How does a small protein grip a surface where greasy side chains lie next to charged ones? The target, a heme-binding protein from Methylophilaceae, presents methionine, leucine and phenylalanine alongside glutamate and lysine. The binder is a 73-residue miniprotein that meets this surface with two helices. All structures and binding effects here are computed, and only experiments could confirm them.

Target sequence: MDMNPKHLFINLAFAAASVSFQAHAFETQPVLNLETAQKIAAGCQAKATKEGWKMSITIVDAGANPIYFQRMNGAYIASAELSKLKALNSAGMQLPTSALEEFSFGKDKKGGPAPGLANLPGFVTLGGGIPFSVGKEFLGAIGVSGGMPDQDAACAQAGIDAIQSLLNK

Starting binder sequence: SRFVEAAKEFAKIIKKYNPNVDEVPIPDPNGKVYVIKFDDDGNPIEDETDSPAPLDPRRKRFQLQVLQQMEKG

Predicted starting complex, target first:
């Protein structure tokens, strides 16, 4: 078959010029399910058990709707509500609550740029809330309370790490 | 201005906790939107824009509350 280079280039250019885009009537997003939320909580619980921590663990979806909650035996009473607030703050702002802690108290405990933030209703300015995504799509958040804020955050991160293969690409 | 300096400090903390962010749009109370970008050293710089990407309303409310607290000290 004798291929004329002119005809080949003309055909390729014509095909490229015919590309069209179609808009969708609605958008789709991944939805966090109960099984995945339970795996996240189990990852935090395993870390807490190894370290001797007693945690309350709350997991919410991208709309900040609760999916899963557990309170380990011996976690102090207030930790349940704090874990919920940390999850809600983290989901609503799509930021770790460690960022709110820095805004309020600063990184060196010298006072943050927004010290009054800790007094606003509905704000929890303590680490332990962490959002998570699959690819670029926001999926939900975990909130943990029961230890010091950095222990709470470490438990939350261990929970996210436990499902890392599900969040890859 | 005091608001722009608060916006830069806000954006610096956001960048620390979201390192992949390239810009931070910051609406002021009058509806003007400032965009904070970062130079090669990670320092916040103001870049004026007319039409940044829309900000999630919950994040917008959070940002305004934080910035108000920063201005009060």
């Amino acid at each position: 078959m004798d291929m004329n280079p002119k005809h080949l280039f003309i055909n390729l250019a014509f095909a490229a010029a015919s590309v069209s885009f179609q808009a969708h009537a609605f958008e789709t997003q991944p939805v966090l399910n109960l099984e995945t939320a339970q795996k996240i909580a189990a990852g935090c619980q395993a870390k807490a058990t190894k370290e001797g921590w007693k945690m309350s663990i709350t997991i919410v979806d991208a709309g900040a709707n609760p999916i899963y909650f557990q309170r380990m035996n011996g976690a102090y009473i207030a930790s349940a509500e704090l874990s919920k607030l940390k999850a809600l703050n983290s989901a609503g702002m799509q930021l770790p609550t460690s960022a709110l802690e820095e805004f309020s108290f600063g990184k060196d405990k010298k006072g943050g740029p927004a010290p009054g933030l800790a007094n606003l209703p509905g704000f929890v300015t303590l680490g332990g809330g962490i959002p998570f995504s699959v690819g670029k799509e926001f999926l939900g958040a975990i909130g943990v309370s029961g230890g010091m804020p950095d222990q709470d955050a470490a438990c939350a991160q261990a929970g996210i790490d436990a499902i890392q293969s599900l969040l890859n690409k | 201005s005091r608001f722009v300096e608060a916006a830069k400090e806000f954006a610096k903390i956001i960048k620390k906790y979201n390192p992949n962010v390239d810009e931070v749009p910051i609406p002021d109370p009058n509806g003007k939107v400032y965009v904070i970008k970062f130079d090669d050293d990670g320092n916040p710089i103001e870049d004026e824009t007319d039409s940044p990407a829309p900000l999630d309303p919950r994040r917008k409310r959070f940002q305004l509350q934080v910035l108000q607290q920063m201005e009060k000290g």

Each mutant is made from the running best, initially the starting binder, and compared with it. Mutations always refer to the binder.

What does p.Phe10Lys, in the first helix, do?

Result: The mutant is predicted to bind far worse and is dropped. Binder Phe10 rests against target Phe103, one aromatic ring on another. With lysine, no reliable bound arrangement emerges, so the new contacts are unknown. A likely cause is the loss of the ring together with the cost of pulling a charge out of water.

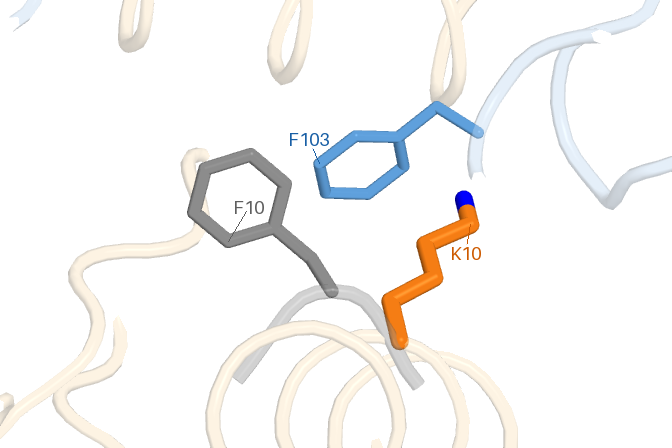
The p.Phe10Lys mutant laid onto the earlier design's pose near target Phe103, with the old side chain gray, the new one orange and target residues blue. Here and below, any dashes link polar atoms that lie close in one sampled model; a bond that most other predictions lack is treated as absent in the text.

How does p.Ile14Phe, one helical turn along, fare?

Result: It is predicted to bind better and becomes the running best. Isoleucine touches target Leu95 and Phe103, whereas phenylalanine keeps only Leu95. Other contacts shift too: binder Phe10 gains target Met93, binder Phe62 trades target Leu100 for Gly92, and binder Gln69 takes over target Leu120 from Gln65. The larger ring may help by reseating the whole interface.

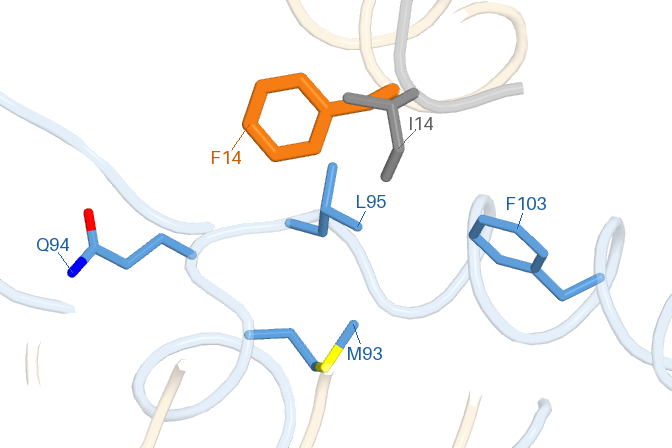
The p.Ile14Phe mutation with target Met93, Gln94, Leu95 and Phe103.

What happens when p.Phe62Trp and p.Met70Glu enter the second helix together?

Result: Predicted binding is far worse, and neither mutation is kept. Binder Phe62 lies against target Gly92, Met93 and Phe123, and binder Met70 against target Phe103, Pro113 and Ala114. The mutant cannot be placed on the target with confidence. Tryptophan may be too bulky, or glutamate may be ill suited to its nonpolar neighbors, but the two effects cannot be separated.

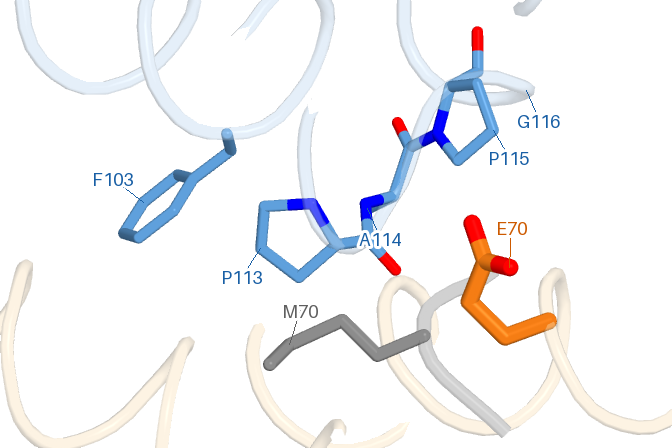
The p.Met70Glu mutation with target Phe103, Pro113, Ala114, Pro115 and Gly116.

What is the effect of p.Val66Lys, also in the second helix?

Result: This mutant is predicted to bind far worse and is discarded. Binder Val66 nestles among target Met93, Phe103, Leu117 and Phe123, a thoroughly hydrophobic setting. Lysine leaves the complex without a dependable modelled structure, probably because these residues offer a long, charged side chain neither room nor a partner.

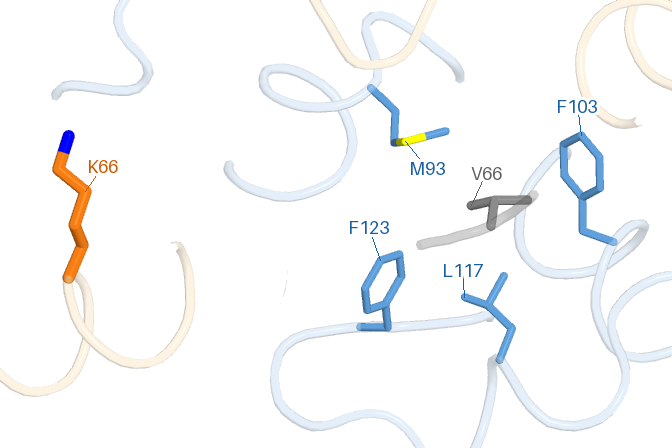
The p.Val66Lys mutant laid onto the earlier design's pose, with target Met93, Phe103, Leu117 and Phe123.

How does the binder respond to p.Phe62Met?

Result: It is predicted to bind better, and this becomes the running best. Methionine retains the ring's contacts with target Gly92, Met93 and Phe123 and also reaches Asn89. The gain comes despite a lost hydrogen bond from binder Arg58 to the backbone of target Gly63. A slender, flexible side chain may follow this surface more closely than a rigid ring.

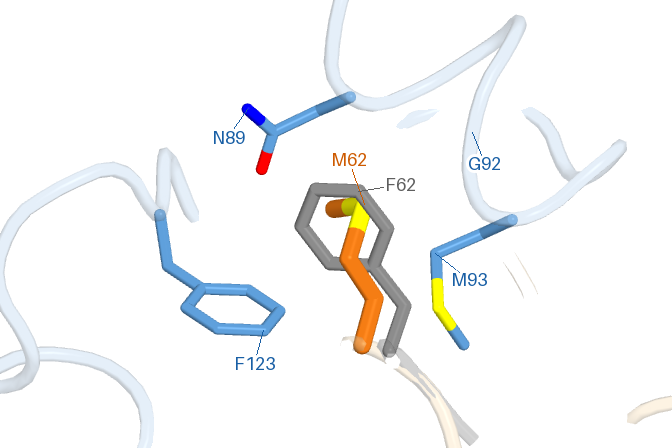
The p.Phe62Met mutation with target Asn89, Gly92, Met93 and Phe123.

What follows from reversing a charge in the first helix with p.Lys16Glu?

Result: Predicted binding is about the same, so lysine stays. Binder Lys16 forms a salt bridge with target Glu102. Glutamate puts a like charge near Glu102 but finds a salt bridge of its own with target Lys107. With both charges on offer nearby, the new attraction plausibly offsets what is given up.

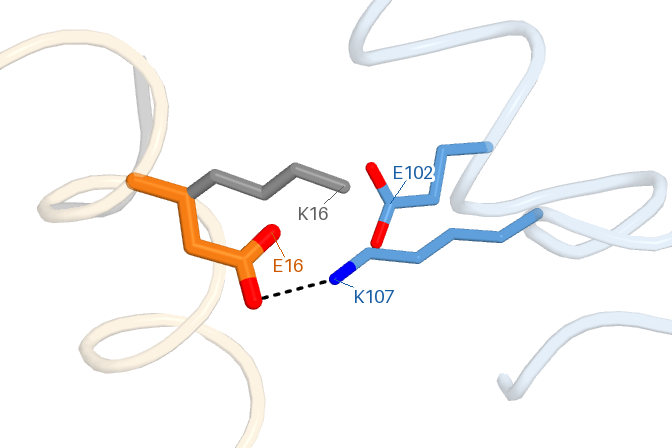
The p.Lys16Glu mutation with target Glu102 and Lys107.

What does p.Arg59Leu do in the second helix?

Result: The mutant is predicted to bind far worse and is set aside. Binder Arg59 only grazes target Gly92, Met93 and Gln94. Leucine settles against Met93, while binder Tyr17 loses touch with target Ser98. These contacts do not readily explain so large a drop, and they show that an added hydrophobic contact need not help.

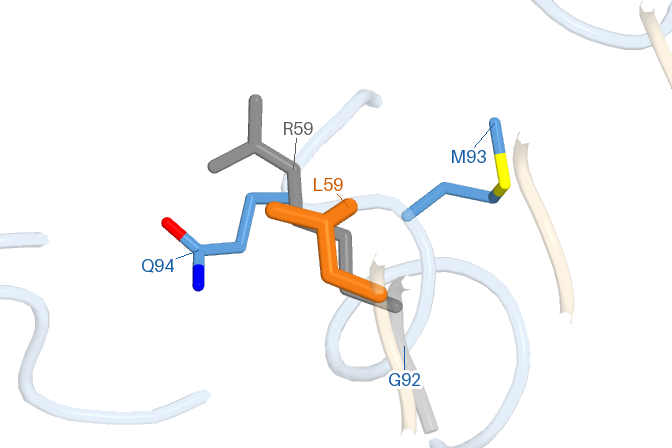
The p.Arg59Leu mutation with target Gly92, Met93 and Gln94.

How does shortening a second-helix side chain with p.Gln65Ala turn out?

Result: There is little change in predicted binding, and glutamine is retained. Both side chains touch target Phe123, and in the mutant binder Arg58 regains its hydrogen bond to the backbone of target Gly63. The glutamine amide appears dispensable, perhaps because the part nearest the backbone is enough to meet the ring.

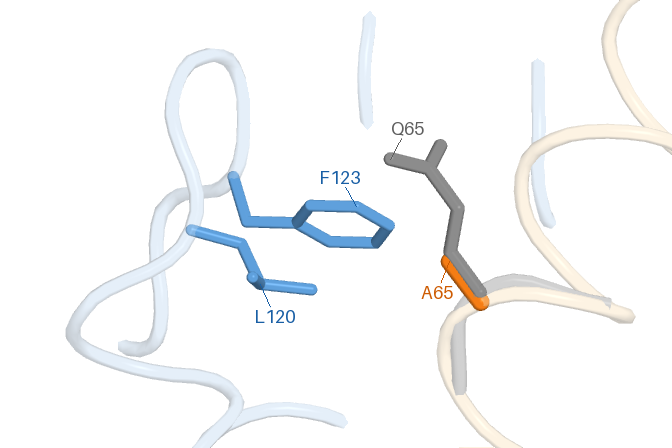
The p.Gln65Ala mutation with target Leu120 and Phe123.

What comes of pairing p.Lys16Glu with p.Arg58Leu?

Result: The pair is predicted to bind about as well as the running best and is not adopted. Binder Glu16 again sits near target Glu102 and bridges to Lys107. In the second helix, Arg58 touches target Ala64 and Gly92, while leucine keeps only Gly92. Binder Tyr17 also trades target Ser98 for Leu95. Since p.Lys16Glu alone is neutral, p.Arg58Leu seems to matter little.

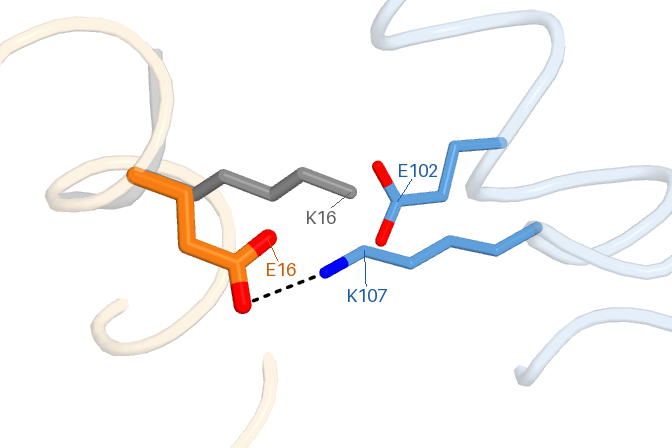
The p.Lys16Glu mutation in the double mutant, with target Glu102 and Lys107.

How do p.Phe3Trp and p.Met70Ile, near opposite ends of the chain, fare together?

Result: This mutant is predicted to bind better, and both mutations join the running best. Binder position 3 has no lasting target contact with either ring. Isoleucine at position 70 keeps methionine's contacts with target Phe103 and Pro113 but loses Ala114, and binder Glu9 parts from target Pro113. Isoleucine might fit more snugly, or tryptophan might steady the binder's fold. The contacts do not explain the gain, and neither mutation can claim it alone.

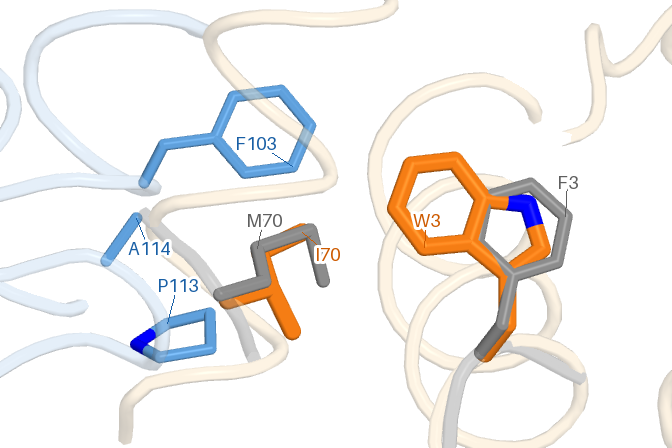
The p.Met70Ile and p.Phe3Trp mutations with target Phe103, Pro113 and Ala114.

What does p.Arg59Leu do in this new background?

Result: Predicted binding is worse, and arginine stays. Binder Arg59 now lies against target Gln94, whereas leucine again turns to Met93. A long, polar side chain may suit this border of the hydrophobic patch better, although the contacts do not establish why.

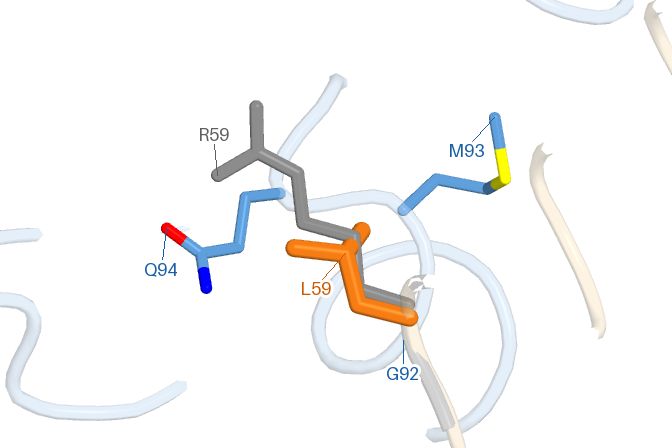
The p.Arg59Leu mutation beside target Gly92, Met93 and Gln94.

What is the effect of p.Ser51Pro, in a binder loop?

Result: Predicted binding is essentially unchanged, so the mutation is left out. Neither serine nor proline makes sustained contact with the target. Proline restricts the backbone, but any stiffening here seems not to affect the interface.

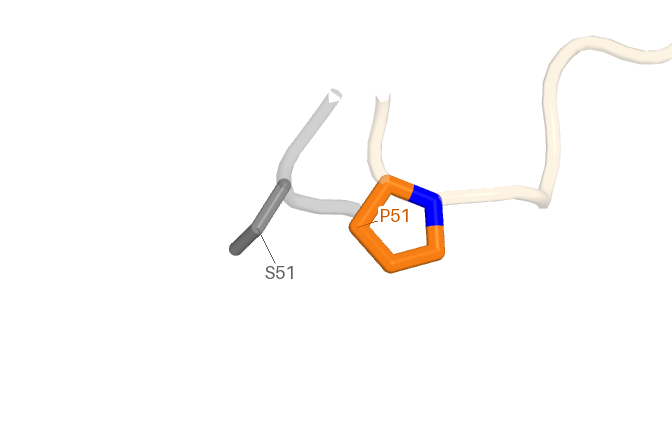
The p.Ser51Pro mutation, with no target residue close enough to be drawn.

What happens with p.Ile13Trp, in the first helix?

Result: The mutant is predicted to bind far worse and is rejected. Binder Ile13 fits against target Glu102, Phe103 and Pro113. Tryptophan keeps Phe103 but otherwise faces Leu95, Ala99 and Leu100. Binder Asn18 gains a hydrogen bond to the backbone of target Gln94, yet binder Lys16, Tyr17 and Val66 lose their snug fit against target Glu102, Ser98 and Leu117, respectively. The bulky ring probably disturbs the seating of both helices.

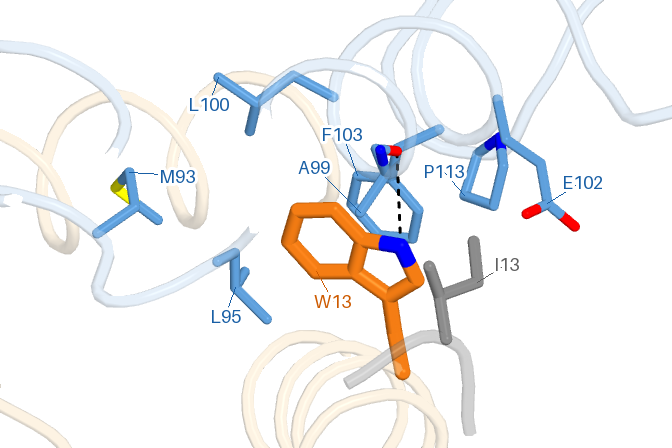
The p.Ile13Trp mutation with target Met93, Leu95, Ala99, Leu100, Glu102, Phe103 and Pro113.

How does p.Asp56Pro, just before the second helix, fare?

Result: It is predicted to bind about the same and is not carried forward. Binder Asp56 has no persistent partner on the target, and proline merely brushes target Gln94. This loop position seems too peripheral for the lost charge or added rigidity to count.

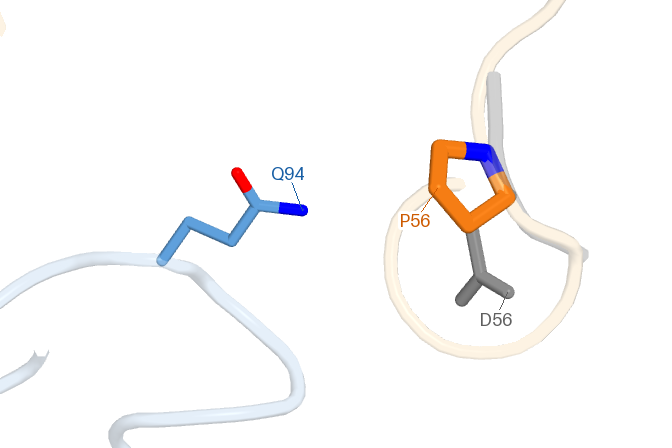
The p.Asp56Pro mutation with target Gln94.

What does p.Arg59Leu do when joined by p.Gly73Ala at the binder's C terminus?

Result: The combination is predicted to bind worse, and both mutations are dropped. Leucine once more exchanges target Gln94 for Met93. Binder Gly73 skims target Pro113 and Pro115, while alanine makes firmer contact with Pro115. Because p.Arg59Leu alone is also unfavorable, it is the likely cause, and the added methyl group does not rescue it.

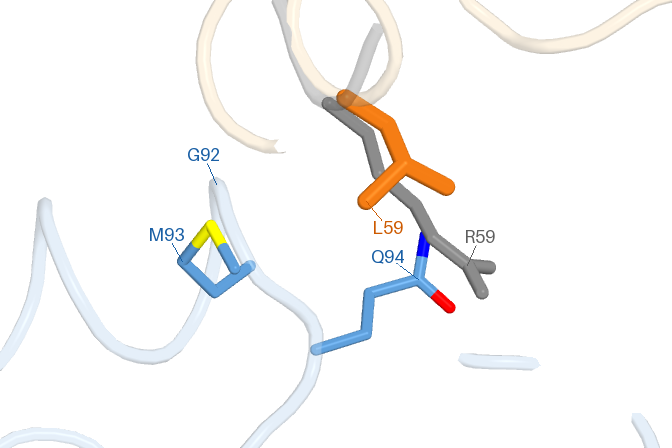
The p.Arg59Leu mutation in the double mutant, with target Gly92, Met93 and Gln94.

What follows from exchanging one ring for another with p.Phe10His?

Result: Predicted binding is far worse, so phenylalanine remains. Binder Phe10 spans target Met93 and Phe103, but the smaller, more polar histidine touches only Phe103. Taken with the lysine mutant, this suggests that the position needs a large nonpolar surface and that aromatic character alone is not enough.

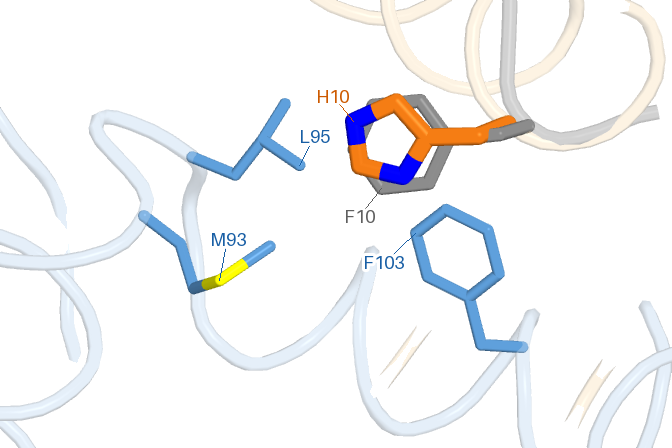
The p.Phe10His mutation with target Met93, Leu95 and Phe103.

What does p.Arg58Leu do on its own?

Result: The mutant is predicted to bind much as before, and the running best stands. Arginine and leucine both lean on target Gly92. This contact apparently needs no positive charge, in agreement with the earlier double mutant.

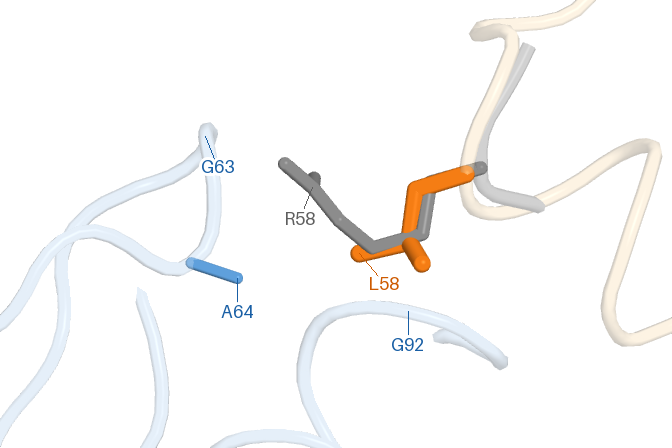
The p.Arg58Leu mutation with target Gly63, Ala64 and Gly92.

The best design overall carries p.Phe3Trp, p.Ile14Phe, p.Phe62Met and p.Met70Ile. It is predicted to bind far better than the starting binder, and its interface is modelled with confidence.

Final binder sequence: SRWVEAAKEFAKIFKKYNPNVDEVPIPDPNGKVYVIKFDDDGNPIEDETDSPAPLDPRRKRMQLQVLQQIEKG

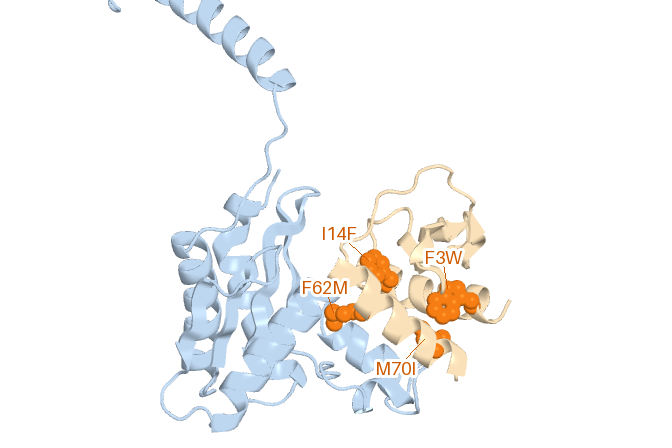
The whole final complex, with the target pale blue, the binder pale orange and side chains that differ from the start as orange spheres.

The predictions favor a closely fitted hydrophobic core over target Met93, Leu95, Phe103, Leu117 and Phe123. On the binder's first helix, that means a large nonpolar ring at position 10, compact isoleucine at 13 and phenylalanine at 14. On the second, it means flexible methionine at 62 and a small hydrophobic residue at 66. Isoleucine at 70 is favored too, though tested only alongside Trp3.

At the rim, the predictions prefer arginine to leucine at binder position 59. Binder Tyr17 hydrogen-bonds to target Glu102 and binder Gln69 meets target Ala114, Gly116 and Leu120, but neither is tested by mutation. Binder position 16 accepts either charge, and 51, 56, 58 and 65 tolerate the substitutions tried. The changes to avoid are charge or polarity at 10, charge at 66, extra bulk at 13, leucine at 59, and tryptophan at 62 combined with glutamate at 70.